# Designing an antibody Fv against an ESAT-6-like protein

The target is an ESAT-6-like protein from Erysipelotrichaceae, possibly one domain of it.

Target sequence: MRSIAVEPEQLEASAARIEEHNQDYSRAYAQLFDAVDTMKAGWQGKDNTAFSTQISKFQTDFREMSVLCSQYAEFLRNSAKSYRQMQEDLASQAANLAQ

Starting Fv: VH: EVQLQQSGPELVKPGASVKMSCKASGYTFTDGDMNWVKQSHGKSLEWIGRIYPGDGDTFYNQKFKGKATLTVDKSSRTAHMELRSLTSADSALYFCVRGGGEFSPYGLYWGQGTTVTVSS VL: DILLTQSPAILSVSPGERVSFSCRASQSVTVELHWYQQRTNGSPRLVIKYATTLLSGIPSRFSGSGSGTDFTLSINSVESEDIADYYCQQNFYDPPTFGGGTKLEIK

Structure prediction before any mutation:
Amino acid sequence: MRSIAVEPEQLEASAARIEEHNQDYSRAYAQLFDAVDTMKAGWQGKDNTAFSTQISKFQTDFREMSVLCSQYAEFLRNSAKSYRQMQEDLASQAANLAQ
Amino acid sequence: EVQLQQSGPELVKPGASVKMSCKASGYTFTDGDMNWVKQSHGKSLEWIGRIYPGDGDTFYNQKFKGKATLTVDKSSRTAHMELRSLTSADSALYFCVRGGGEFSPYGLYWGQGTTVTVSS
Amino acid sequence: DILLTQSPAILSVSPGERVSFSCRASQSVTVELHWYQQRTNGSPRLVIKYATTLLSGIPSRFSGSGSGTDFTLSINSVESEDIADYYCQQNFYDPPTFGGGTKLEIK
Repeated sequence: MRSIAVEPEQLEASAARIEEHNQDYSRAYAQLFDAVDTMKAGWQGKDNTAFSTQISKFQTDFREMSVLCSQYAEFLRNSAKSYRQMQEDLASQAANLAQ
Repeated sequence: EVQLQQSGPELVKPGASVKMSCKASGYTFTDGDMNWVKQSHGKSLEWIGRIYPGDGDTFYNQKFKGKATLTVDKSSRTAHMELRSLTSADSALYFCVRGGGEFSPYGLYWGQGTTVTVSS
Repeated sequence: DILLTQSPAILSVSPGERVSFSCRASQSVTVELHWYQQRTNGSPRLVIKYATTLLSGIPSRFSGSGSGTDFTLSINSVESEDIADYYCQQNFYDPPTFGGGTKLEIK
């Protein structure tokens, strides 16, 4: 019989790593859009408007990617919780049989 | 310098409607959005919605759909919020709020607030 | 909606003491968490943006830290002008939401 063992701790560690990188990613795009707003305040005319339109589309995409990463990290945490529950149920059943 | 000047306090009866204004100066009115925030007697702040003066698009907190209506008048650089079917729960301080620019999602510039008091 | 829980509700300290304000989110908001000061009869004033960035014109005794779900605003030597209510706000998920606030009192 082939045994595939995924430890809840491995899922939790992966979730934590994904979340840490996602926070770095979010900080980077927040700094980018703050810089765009600062630079835009010094501009005049239609070049400013065209630039704003293009960047606006990218801002939406950046945040949506960050949300997806957060949801995936949450999915991994929920999976670890479910796996711990299964391990605890099996341990309880084994303890009952050993009586 | 960016300034948001709100209309004065309103004393109204239950069931009535009220429309308040927020006059903007010191920036291009069509750049970015205008947000509205409710503060109930020193309690937590609640985001009501935002409007983009450039095209008039609105986005509402689900809690305030049917209660609040956001509009703009581009010629006078004025944003408006109308509250309908007023009850005592609507008695609060209402702020208009703008960020640091089109892409800045934090409240950098706040109006002085409009107090609404709903009394029989 | 993302719940932001601020604790404690009231902080009472002596001038010159260090204080810390806690804000906890019901799920990760990454670094998209902002702090406001509101003095009596005043409008909210942004003090910290993106968890850690101090706004121009805010005294350097203010600082912010944290990311994800746990955030802290600190004042390293409280002055009488710091008497106010302090709020956190997230914008990572719609609708934007605010914490319930923490009142700072000075004895």

The site is helical. Initially, VH sits by target Asp37 and Lys40, while VL reaches from target Glu19 to Val67. Numbering is sequential along each chain. Binder residues always carry VH or VL; all others are the target's.

All structures and outcomes here are computed predictions, not measurements. Each candidate is made from, and compared with, the best design so far, called the parent.

## Candidate 1

Problem: What does VL V31Y+Y93R, in CDR-L1 and CDR-L3, do?

Solution: Predicted affinity decreases. VL Val31 rests against Ser26 and Arg27 in the parent, and VL Tyr93 against Val67. The candidate cannot be placed reliably, so the cause is unclear.

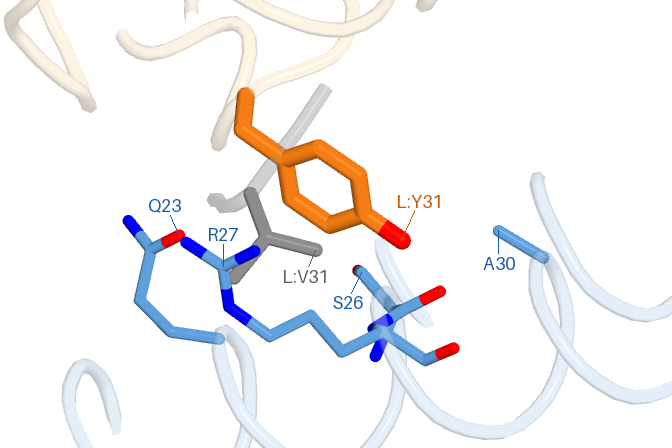
VL V31Y near Gln23, Ser26, Arg27 and Ala30, with the old side chain gray, the new one orange and the target blue. Each close-up shows one of several predicted models, with close polar atoms joined by dashes; the description keeps to bonds found in a majority of the models.

## Candidate 2

Problem: How does VH S104P (CDR-H3) + VL Y93L fare?

Solution: It scores level with the parent. VH Pro104 gives up serine's hydrogen bonds to Asp37, suggesting they are dispensable. VL Leu93 keeps the hydrophobic contact with Val67.

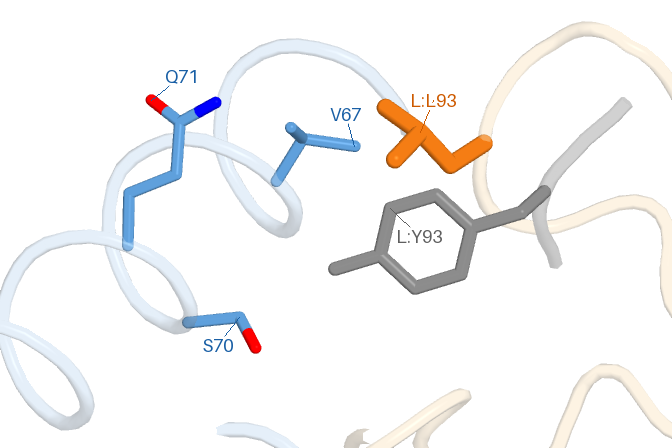
VL Y93L near Val67, Ser70 and Gln71.

## Candidate 3

Problem: What follows from VH S104T+L108A, both in CDR-H3?

Solution: Predicted affinity holds steady. VH Thr104 trades the Asp37 hydrogen bonds for packing against Asp34. VH position 108 has no stable target contact with either side chain.

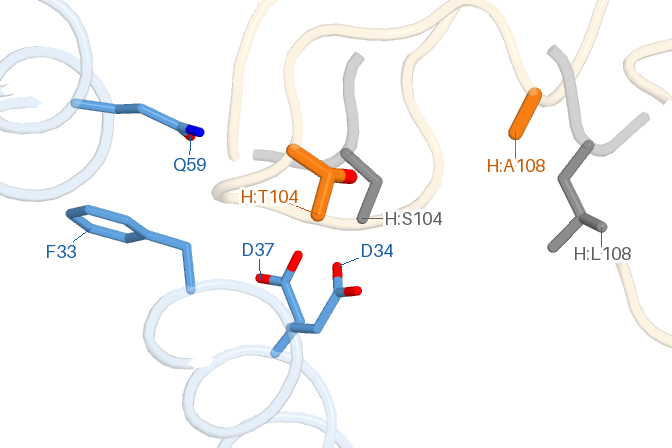
VH S104T+L108A with Phe33, Asp34, Asp37 and Gln59.

## Candidate 4

Problem: How does CDR-H3 respond to VH F103N+S104E?

Solution: The pair is predicted to diminish binding. VH Phe103 lies across a patch including Phe33, Val36 and Ile55, whereas asparagine reaches only Phe33 and Asp34. VH Glu104 brings negative charge near Asp34. Lost hydrophobic packing or repulsion could be responsible.

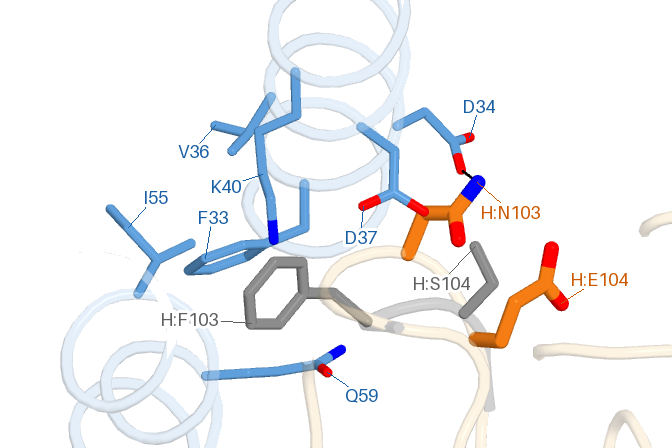
VH F103N+S104E near Phe33, Asp34, Val36, Asp37 and Ile55.

## Candidate 5

Problem: What is the effect of VL N91T+F92H in CDR-L3?

Solution: Predicted affinity increases, and this becomes the parent. VL His92 keeps phenylalanine's packing against Ser66 and Val67, adding a hydrogen bond to Ser70 and a backbone one to Arg63. VL position 91 only grazes Arg63, before and after. A polar ring plausibly suits this partly polar patch, though neither change is tested alone.

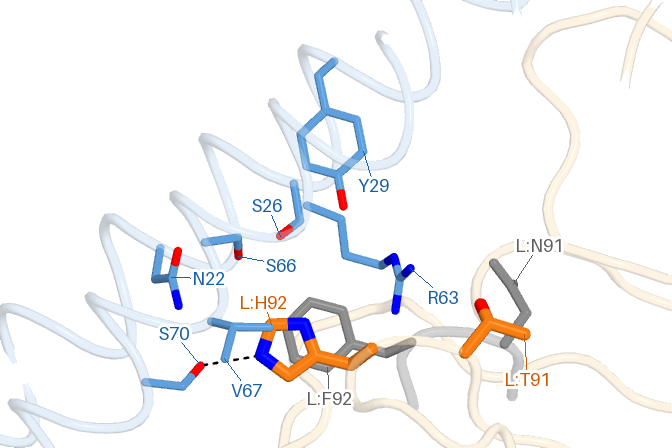
VL N91T+F92H near Arg63, Ser66, Val67 and Ser70.

## Candidate 6

Problem: Where does VH T28Y+D55S, in CDR-H1 and CDR-H2, rank?

Solution: It scores about even with the parent. VH Tyr28 brushes Gln44, where threonine had no stable contact. VH Ser55 loses aspartate's salt bridge to Lys57, perhaps offset by one gained between VL Glu32 and Arg63.

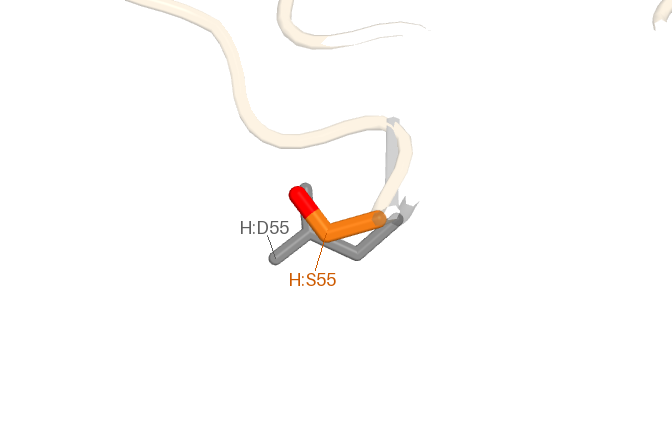
VH D55S, with the old binder overlaid on the new pose and no target residue close enough to draw.

## Candidate 7

Problem: What happens with VH G54K (CDR-H2) + VL H92L?

Solution: Predicted binding is essentially unchanged. VH Lys54 packs against Thr49, which glycine only skims. VL Leu92 keeps just the Val67 contact, so histidine's hydrogen bonds are either dispensable or compensated elsewhere.

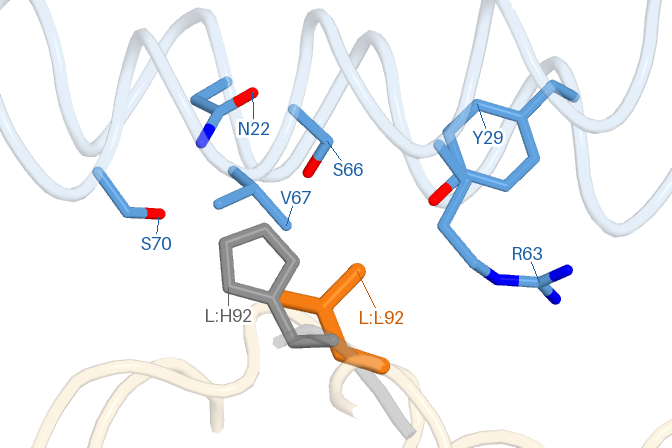
VL H92L near Arg63, Ser66, Val67 and Ser70.

## Candidate 8

Problem: How does VH Y52D (CDR-H2) + VL P96F (CDR-L3) compare?

Solution: It scores above the parent and replaces it. VH Asp52 loses tyrosine's packing against Ser56 and Lys57, while VL Phe96 grazes Arg63, where proline had no stable contact. These contacts hardly explain the gain. New hydrogen bonds elsewhere, from VH Tyr106 to Asp34 and from CDR-L2 to Arg27, may contribute.

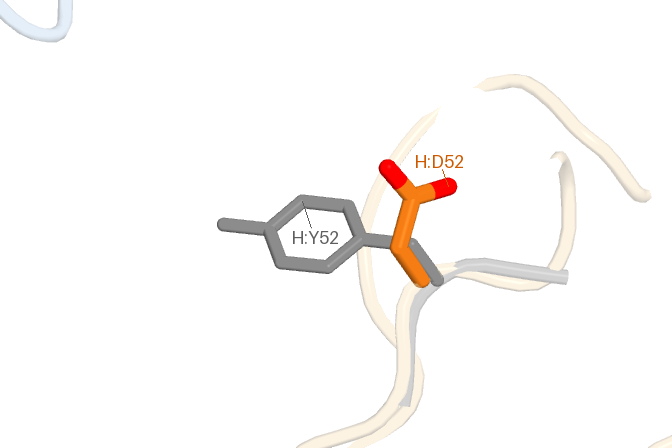
VH Y52D, with the old binder overlaid on the new pose and no target residue within drawing range.

## Candidate 9

Problem: What does VL T30L+V31W do in CDR-L1?

Solution: Predicted affinity stays about the same. VL Leu30 loses threonine's hydrogen bond to Ser26 but spreads over Glu19, Asn22 and Gln23. VL Trp31 bonds to Ser26 instead and extends valine's packing to Ala30, so there seems to be room for bulk.

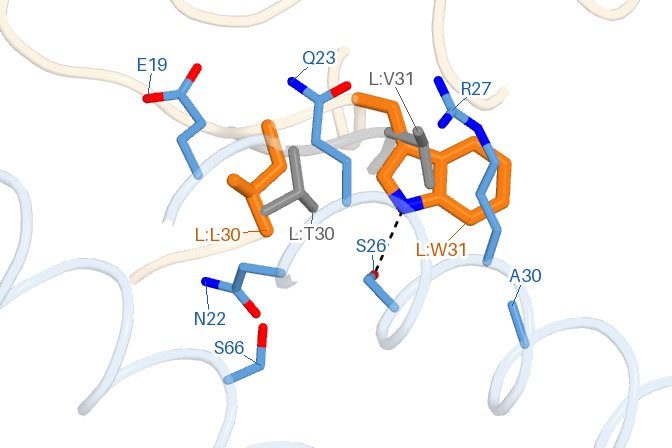
VL T30L+V31W near Glu19, Asn22, Gln23, Ser26, Arg27 and Ala30.

## Candidate 10

Problem: What comes of VH G101R (CDR-H3) + VL S28I (CDR-L1)?

Solution: Predicted affinity decreases. VH Arg101 presses against Asp37, which glycine only brushes, but puts positive charge near Lys40. VL Ile28 swaps serine's hydrogen bond to Glu19 for packing against Glu19, Ser70 and Glu74. Repulsion or a greasy group among acids may be the cost.

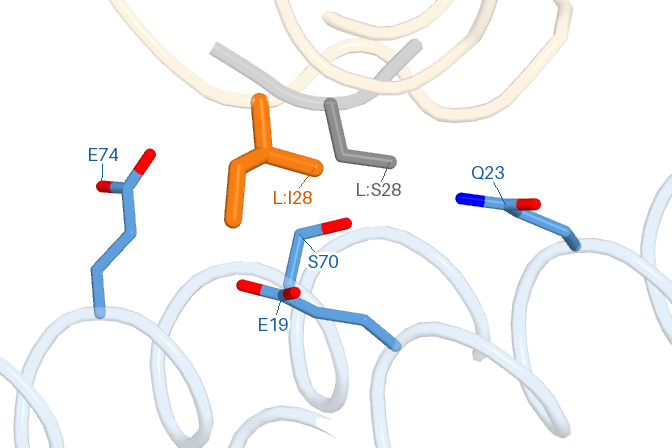
VL S28I near Glu19, Ser70 and Glu74.

## Candidate 11

Problem: How does CDR-L1 take VL S28H+T30N?

Solution: The candidate scores below the parent. VL His28 keeps the Glu19 hydrogen bond, and VL Asn30 keeps the Ser26 bond while adding others to Ser66 and the Asn22 backbone. These local gains leave the decline unexplained, although CDR-H3 loses hydrogen bonds to Asp34 and Asp37.

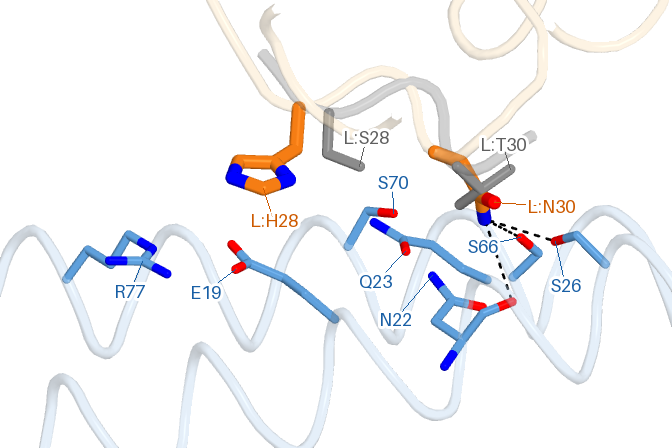
VL S28H+T30N near Glu19, Asn22, Ser26 and Ser66.

## Candidate 12

Problem: What is the result of VH F103T + VL H92S?

Solution: Predicted affinity decreases sharply. VH Thr103 adds hydrogen bonds but packs only against Phe33 and Ile55. VL Ser92 loses histidine's packing and bonds, merely grazing Arg63 and Val67. Shrinking both rings probably leaves too little surface covered.

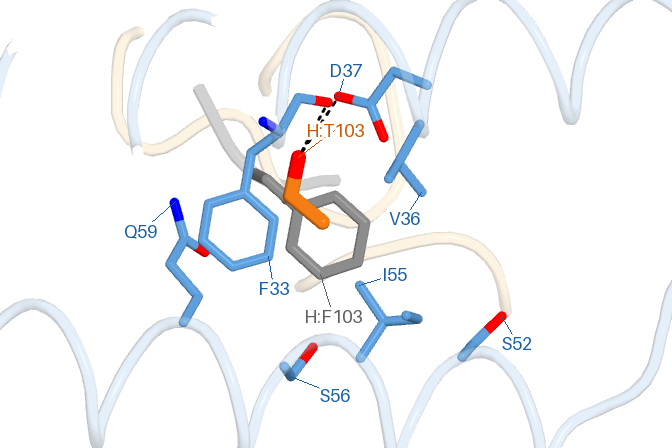
VH F103T near Phe33, Val36, Asp37, Ile55 and Gln59.

## Candidate 13

Problem: How does VH D33Y+F103Y, in CDR-H1 and CDR-H3, perform?

Solution: The pair is predicted to boost binding and becomes the parent. VH Tyr33 hydrogen-bonds to Thr60, where aspartate had no stable contact. VH Tyr103 leaves the Phe33 patch to lie against Ser56 and Lys57. Tyrosine's ring and hydroxyl may suit this polar stretch, but the credit cannot be divided.

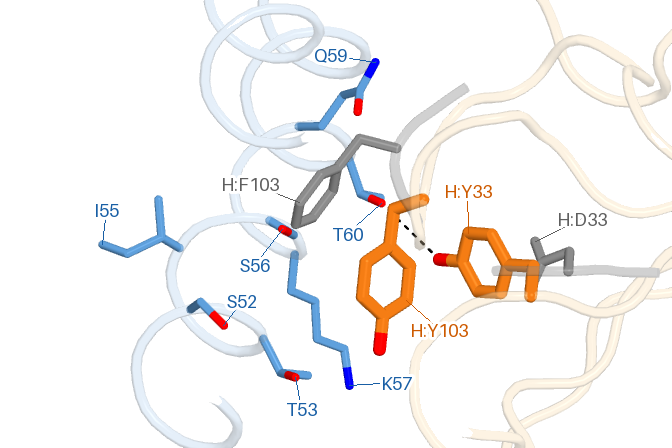
VH D33Y+F103Y near Ser56, Lys57 and Thr60.

## Candidate 14

Problem: What happens with VH Y103E + VL Y50L (CDR-L2)?

Solution: It scores far below the parent. VH Glu103 contacts Ser56 and Gln59 but leaves Lys57. VL Leu50 still meets Ala30 but cannot make tyrosine's hydrogen bond to Gln59. Losing either ring could account for the drop.

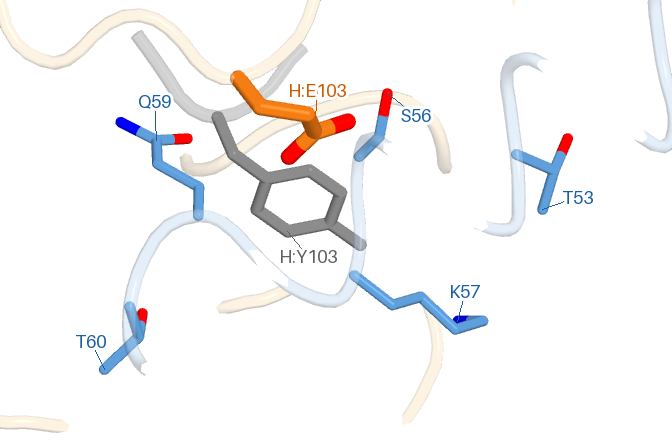
VH Y103E near Ser56, Lys57 and Gln59.

## Candidate 15

Problem: Where does VL T30W+Y50R rank?

Solution: It is predicted to diminish binding greatly. VL Arg50 keeps the Gln59 bond but loses Ala30. VL Trp30 packs more widely, bonding to Ser70 instead of Ser26. It may crowd its neighbors, since VL Ser28 loses its Glu19 bond and VL His92 its Ser70 packing.

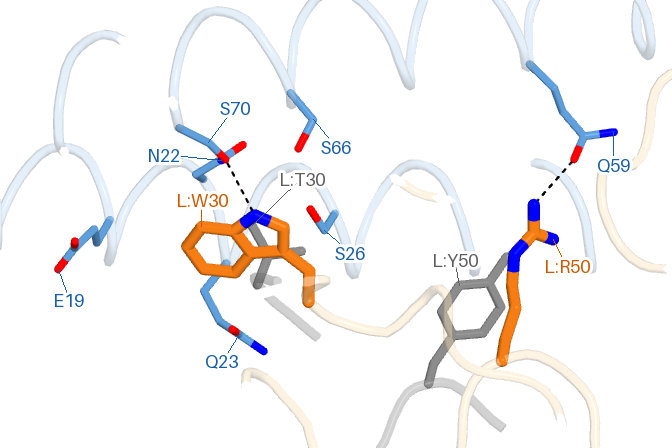
VL T30W+Y50R with Glu19, Ser26, Gln59 and Ser70.

## Candidate 16

Problem: What does VH D31L (CDR-H1) + VL H92A do?

Solution: Predicted affinity decreases steeply. VH Leu31 gives up aspartate's packing and hydrogen bond at Thr53 and only skims Thr49. VL Ala92, like serine earlier, appears too short to cover Ser66 and Val67.

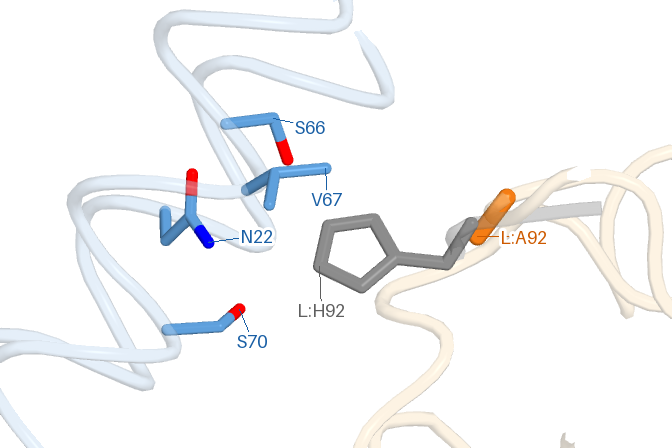
VL H92A near Ser66, Val67 and Ser70.

## Candidate 17

Problem: How does VH D55N+S104D fare?

Solution: It scores on a par with the parent, which stays. VH Asn55 loses the Lys57 salt bridge. VH Asp104 bonds to Gln59, which serine only brushes, perhaps offsetting its like charge near Asp37.

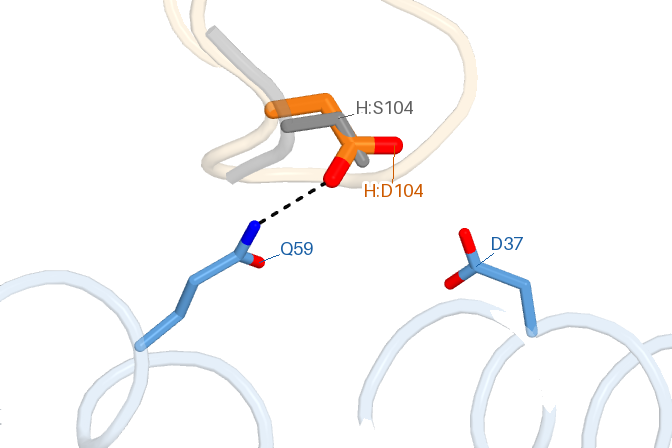
VH S104D near Asp37 and Gln59.

## The best design

Candidate 13, carrying VH D33Y+Y52D+F103Y and VL N91T+F92H+P96F, scores far above the start, with a moderately confident predicted interface.

Final Fv: VH: EVQLQQSGPELVKPGASVKMSCKASGYTFTDGYMNWVKQSHGKSLEWIGRIDPGDGDTFYNQKFKGKATLTVDKSSRTAHMELRSLTSADSALYFCVRGGGEYSPYGLYWGQGTTVTVSS VL: DILLTQSPAILSVSPGERVSFSCRASQSVTVELHWYQQRTNGSPRLVIKYATTLLSGIPSRFSGSGSGTDFTLSINSVESEDIADYYCQQTHYDPFTFGGGTKLEIK

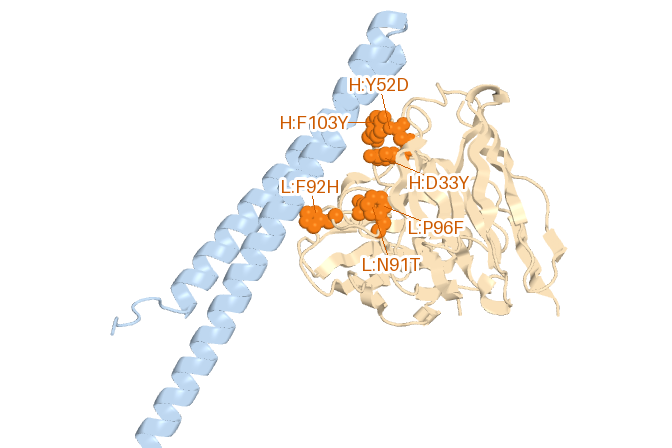
The final complex, with the target pale blue, the binder pale orange and changed side chains as orange spheres.

## What this target wants

Every candidate pairs two changes, so these preferences are inferences. The predictions favor tyrosine at VH 103 against Ser56 and Lys57, at VH 33 by Thr60, and at VL 50 by Ala30 and Gln59. At VL 92 they favor histidine over Ser66, Val67 and Ser70, with leucine tolerated. Small polar residues at VL 28 and 30 suit Glu19 and Ser26, though VL Leu30 is tolerated alongside VL Trp31.

In the final model, acids meet the target's positive charges: VH Glu102 at Lys40, VH Asp52 and Asp55 at Lys57, and VL Asp94 at Arg63. VH Asp31 bonds to Thr53. VH 55 and 104 accept several substitutes.

The predictions disfavor candidates that remove the ring at VH 103 or VL 50, shrink VL 92, enlarge VL 28, or put arginine at VH 101 near Lys40.